# Mutating a minibinder against a helix-turn-helix protein

The target is a helix-turn-helix protein from Pseudomonadota, possibly a single domain of it.

Target sequence: MPLLDNLKTAEDLRQQIAAAARDRRLALNLTQKALSDRSGVSIATLRRFEGGGPASLETVLALAEALGALDGFGALFPLPEAQTLDDLDAPAPRRRASGRRAQ

Starting binder: PSPEKVRKIKEVAALLSPFLTEEEVAELIGVLLELADDISDDDLETMGRIRKAKLAKAPEEGEEALRAAFRQMISQLRANLSQ

In silico complex, binder last:
Amino acid sequence: MPLLDNLKTAEDLRQQIAAAARDRRLALNLTQKALSDRSGVSIATLRRFEGGGPASLETVLALAEALGALDGFGALFPLPEAQTLDDLDAPAPRRRASGRRAQ
Amino acid sequence: PSPEKVRKIKEVAALLSPFLTEEEVAELIGVLLELADDISDDDLETMGRIRKAKLAKAPEEGEEALRAAFRQMISQLRANLSQ
């Protein structure tokens, strides 16, 4: 069953991120009220986020900043690995709306 | 605080007590009682486990490190009270 153990969904990551943020807050000895005040995120929104509920990117970044955990957010979407600079300079495929296709 | 919250606070204090002096335990209980309305039971339990792990490592660095770790914890908790 190793295949099932490797299947991570966005929902799994949402729960993991929420739990990690809560644990970091508690490791810093912060109440939810204190993190809410420090981050500018309302306590209701913070509670929803820590419970694994939806949150905007703005909310997540504000919490991460207040927790001193911004490292890594800028690298979330690395470019696909390129073999040469020519691969990076190749003309981007443009989406064509029409009929260059075999006709 | 509710009697159930008081029991939870005492449980967390007991969890940490092997690493603390009697005066430190009393101080911890006092601070947690002042924060009682701002800490859920689940948060308090998780905070206790995290603190136990940190305090358990401090004796490897000497008695002075253990006292300093406790002082830092109290200072951080008291900062919540200044809100």

All structures and effects on binding described here are computed by a predictive model rather than measured.

## Round 1: Met73 to Phe

Met73, in the binder's fourth helix, only grazes the target's Asn29. With Phe in its place, predicted binding is far worse than for the starting design, the initial running best. The model cannot place the variant confidently on the target. A rigid ring may fit poorly where flexible methionine sits.

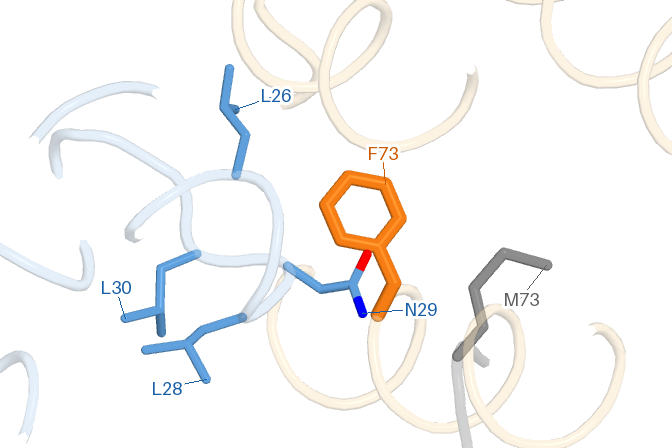
Met73 to Phe laid onto the earlier pose near target Leu26, Leu28, Asn29 and Leu30, with the old side chain gray, the new one orange and target residues blue. Dashes in these pictures mark polar contacts in a single prediction; the text goes by what most predictions agree on, which may be fewer bonds.

## Round 2: Met47 to Leu

Met47, in the binder's third helix, rests against the target's Leu26. The Leu variant is predicted to be a much worse binder than the running best. No reliable bound arrangement emerges. Both side chains are hydrophobic, so shape or reach probably matters here.

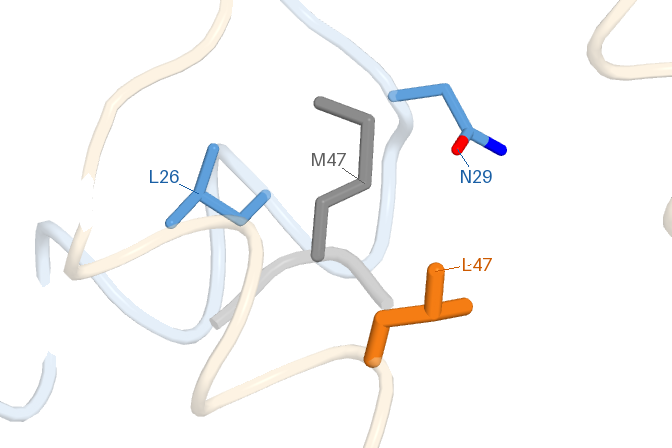
Met47 to Leu laid onto the earlier pose, with target Leu26 and Asn29.

## Round 3: Asp43 to Glu

Asp43, also in the third helix, forms salt bridges with the target's Arg22 and Arg25, touches Leu26 and lies near the like-charged Glu50. Given Glu here, the model expects diminished binding. The variant's placement is uncertain. The charge is preserved, but the extra methylene may misalign it with the arginines or bring it nearer Glu50.

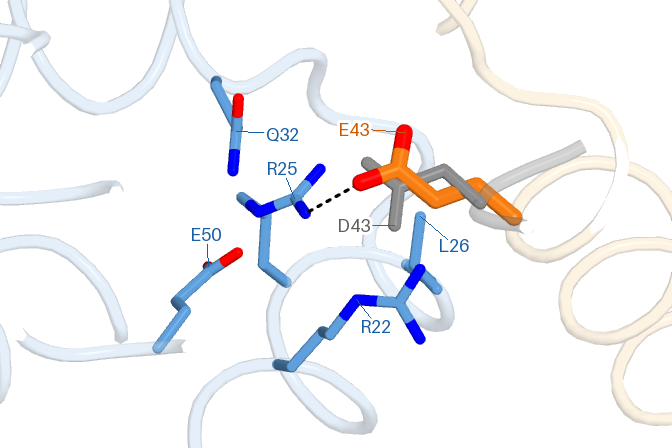
Asp43 to Glu, with target Arg22, Arg25, Leu26, Gln32 and Glu50.

## Round 4: Gln76 to Tyr

Gln76, in the fourth helix, lies against the target's loop residue Asn29 and hydrogen-bonds to it. With Tyr, the binder is predicted to hold the target far less tightly. The model settles on no trustworthy complex. A bulky phenol presumably cannot reproduce the pairing that glutamine's amide offers.

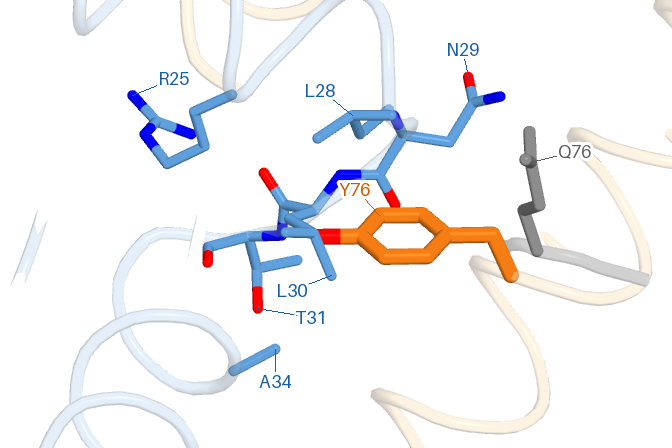
Gln76 to Tyr laid onto the earlier pose, with target Arg25, Leu28, Asn29, Leu30, Thr31 and Ala34.

## Round 5: Met47 to Ile

This mutation returns to the methionine that meets the target's Leu26. Against the running best, the computed result is far worse. As with Leu, the binder cannot be positioned with confidence. Both replacements are branched and shorter, suggesting that the site suits a long, unbranched chain.

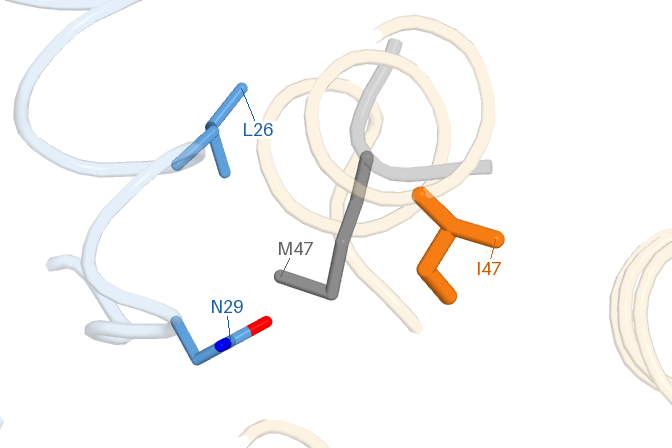
Met47 to Ile laid onto the earlier pose, with target Leu26 and Asn29.

## Round 6: Met73 to Gln

Here a polar side chain of similar length replaces the methionine that brushes the target's Asn29. The variant is predicted to be a worse binder than the running best. Its docking is unresolved. The slight contact explains neither substitution at this position; methionine's flexibility and hydrophobicity together may support the binder's own packing.

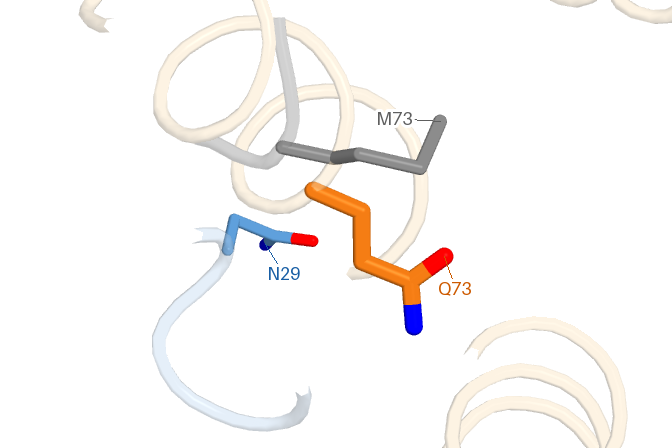
Met73 to Gln, with target Asn29.

## Round 7: Gln76 to His

The binder's Gln76, hydrogen-bond partner of the target's Asn29, now becomes an imidazole. Given this mutation, the model expects weaker binding. It offers no dependable pose. Histidine can donate and accept hydrogen bonds, but like tyrosine it may hold its polar atoms in an unsuitable geometry.

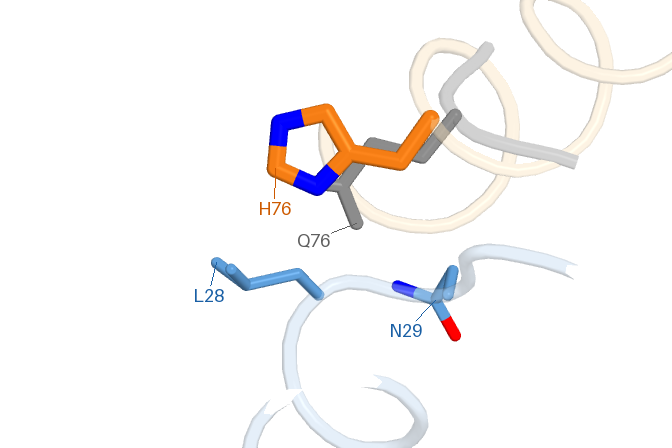
Gln76 to His, with target Leu28 and Asn29.

## Round 8: Pro59 to Ala

Pro59, in the third helix, makes no lasting contact with the target. With Ala, the binder is predicted to bind far more tightly, and this variant becomes the running best.

Ala59 also stays clear of the target, and the binder's Arg51 stops resting on the target's Ala27, so contacts do not explain the gain. Proline lacks the backbone NH used in helical hydrogen bonding, and alanine may steady the helix that carries much of the interface.

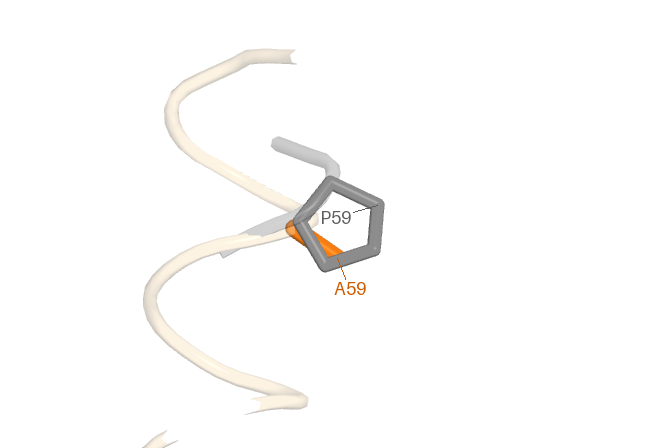
Pro59 to Ala, with no target residue close enough to be drawn.

## Round 9: Asp38 to Asn

In the running best, Asp38 of the second helix lightly touches the target's Thr31 and Lys33. The computed comparison is worse for Asn, which is not kept. Asn38 sits more firmly against Thr31 but is neutral. Losing a negative charge near Lys33 could be the cost, although no salt bridge was modelled there.

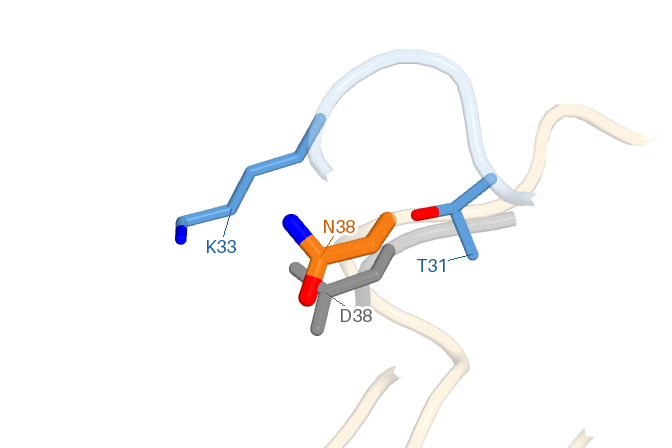
Asp38 to Asn, with target Thr31 and Lys33.

## Round 10: Arg51 to Thr

Arg51, in the third helix, hydrogen-bonds to the backbone of the target's Ala27. The Thr variant is predicted to be a better binder and takes over as the running best.

Thr51 merely skims Asn29. The binder's Lys54 now bonds to the Ala27 backbone, while its Ile50 loses contact with Leu26. The shorter residue may make room for lysine to serve as the donor, though this exchange does not clearly account for the gain.

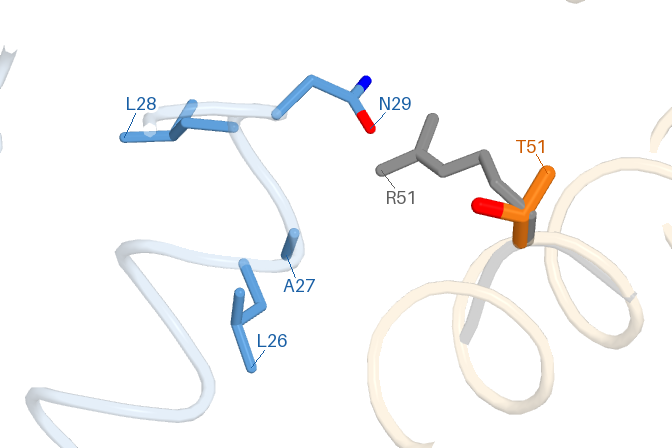
Arg51 to Thr, with target Leu26, Ala27, Leu28 and Asn29.

## Round 11: Asp38 to Ile

Asp38 now leans on the target's Thr31. Given Ile at this position, the model expects reduced binding, so Asp stays. Ile38 keeps the Thr31 contact. Polar and hydrophobic replacements have both touched Thr31 and both fallen short, which points tentatively to the carboxylate as the useful feature.

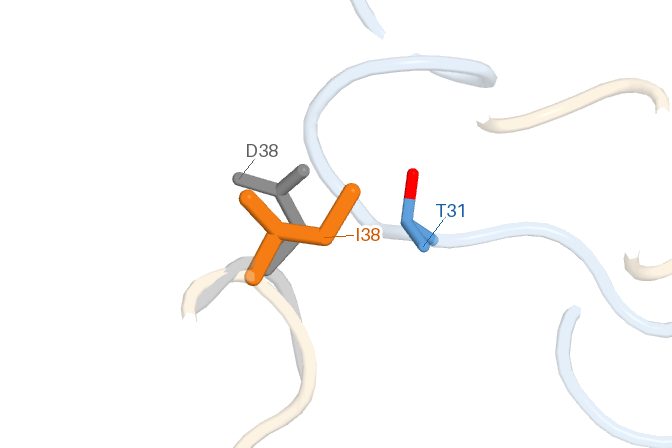
Asp38 to Ile, with target Thr31.

## Round 12: Leu16 to Gln

Leu16, in the first helix, has no persistent target contact. With Gln, the binder is predicted to bind more tightly, and the mutation joins Ala59 and Thr51 in the running best. Gln16 makes no steady contact either, and the binder's Ile50 loses a contact with the target's Asp23. The interface offers no explanation; the effect may act through the binder's fold.

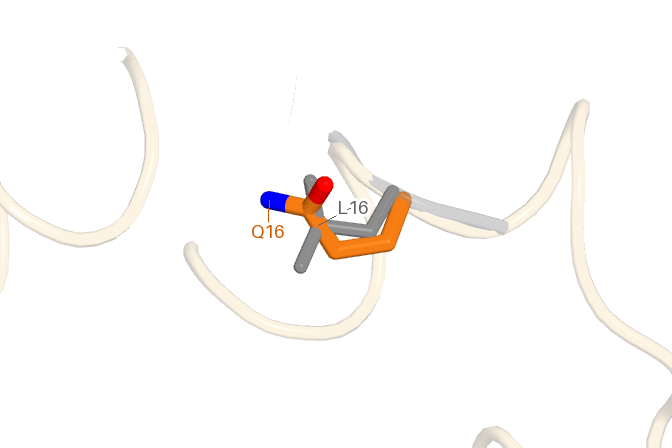
Leu16 to Gln, with no target residue close enough to be drawn.

## Round 13: Thr46 to Tyr

Thr46, in the third helix, hydrogen-bonds to the target's Arg22 and nestles against Arg22 and Leu26. Compared with the running best, Tyr comes out worse in the prediction. Tyr46 still touches Leu26 but leaves Arg22 to contact and hydrogen-bond with Asp23. The longer side chain seems to carry its hydroxyl past the more valuable partner.

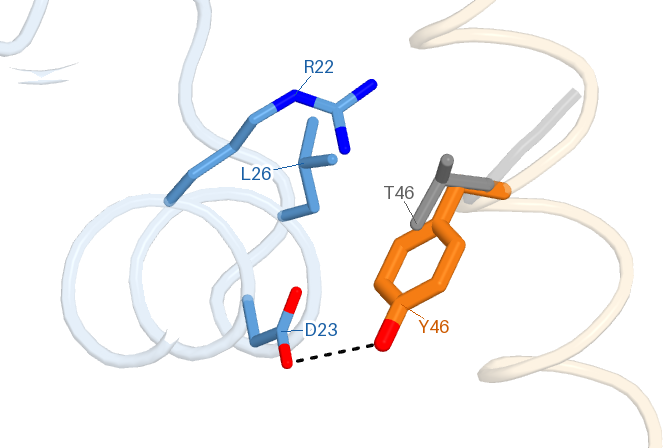
Thr46 to Tyr, with target Arg22, Asp23 and Leu26.

## Round 14: Ile50 to Gln

In the current model, Ile50 of the third helix lies against both Leu26 and Ala27 of the target. The Gln variant is predicted to be about as good a binder as the running best, which keeps Ile. Gln50 preserves both contacts and adds hydrogen bonds to the backbone of Asp23 and Ala27. These may only repay the cost of removing water from an amide.

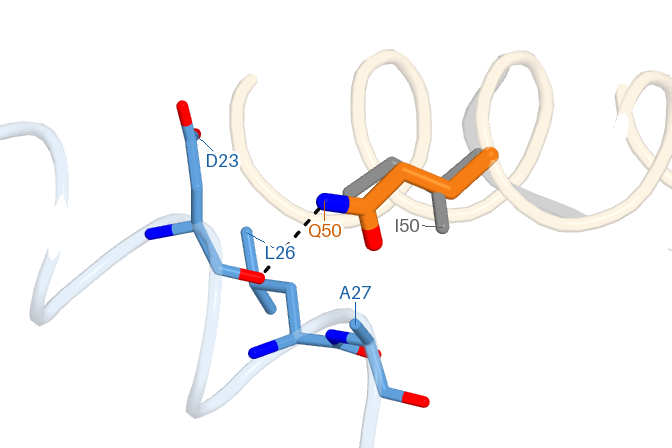
Ile50 to Gln, with target Asp23, Leu26 and Ala27.

## Round 15: Gln76 to Ile

This mutation puts a hydrocarbon in place of the binder amide that bonds to the target's Asn29. Given Ile, the model expects greatly diminished binding. Ile76 still touches Asn29 but cannot hydrogen-bond through its side chain. Together with Tyr and His, this suggests that the site needs a well-placed, flexible amide.

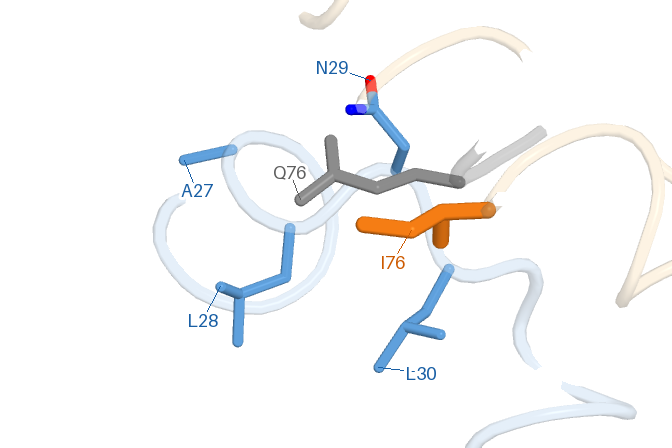
Gln76 to Ile, with target Ala27, Leu28, Asn29 and Leu30.

## Round 16: Asn80 to Tyr

Asn80, in the fourth helix, hydrogen-bonds to the backbone of the target's Asn29 and Thr31 and to the side chain of Thr31, against which it sits. With Tyr, the binder is predicted to bind far less tightly.

Tyr80 lies on Leu30 and Ala34 and bonds to Arg38, while the binder's Ile50 regains contact with Asp23. These additions apparently cannot replace the compact amide's hydrogen bonds to the loop.

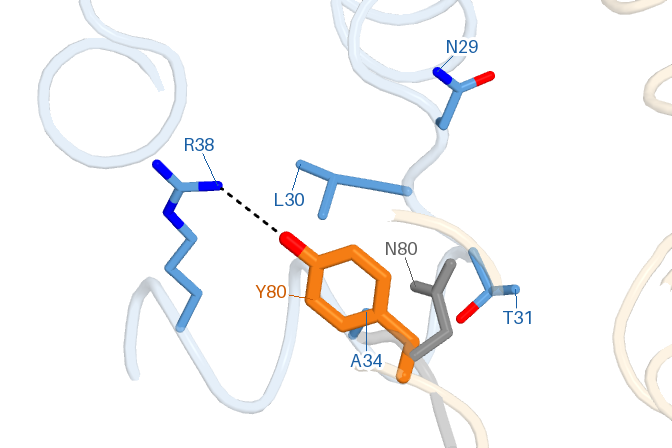
Asn80 to Tyr, with target Asn29, Leu30, Thr31, Ala34 and Arg38.

## The resulting design

The overall best carries Pro59 to Ala, Arg51 to Thr and Leu16 to Gln. It is predicted to bind far better than the starting design, with a confidently modelled interface.

Final binder: PSPEKVRKIKEVAALQSPFLTEEEVAELIGVLLELADDISDDDLETMGRITKAKLAKAAEEGEEALRAAFRQMISQLRANLSQ

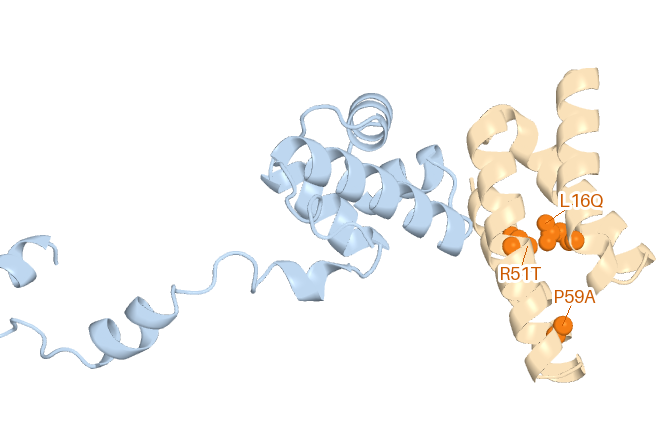
The final complex, with the target pale blue, the binder pale orange and side chains that differ from the start as orange spheres.

## What this target asks of a binder

Along the target's helix from Arg22 to Ala27, the predictions favor a short carboxylate, Asp43, facing Arg22 and Arg25, and a small hydroxyl, Thr46, bonding to Arg22, which the binder's Asp42 also engages through a backbone hydrogen bond. Unbranched Met47 covers the target's Leu26, and position 50 accepts Ile or Gln. Lys54 bonds to the Ala27 backbone, with Thr preferred to Arg at binder position 51.

At the target's loop from Asn29 to Thr31, the predictions favor the amides Gln76 and Asn80. The binder's Leu77 adds contact with Asn29, and its Ile39 and Asp38 with Thr31. Asp38 and Met73 are best retained. Away from the interface, Ala59 and Gln16 are preferred, with removal of the helical proline giving the largest predicted gain.

The predictions argue against aromatic rings at binder positions 46, 73, 76 and 80, branching at 47, a longer acid at 43 and a neutral residue at 38. New contacts do not appear to compensate for losing the hydrogen bonds to the target's Arg22, Asn29 and Thr31.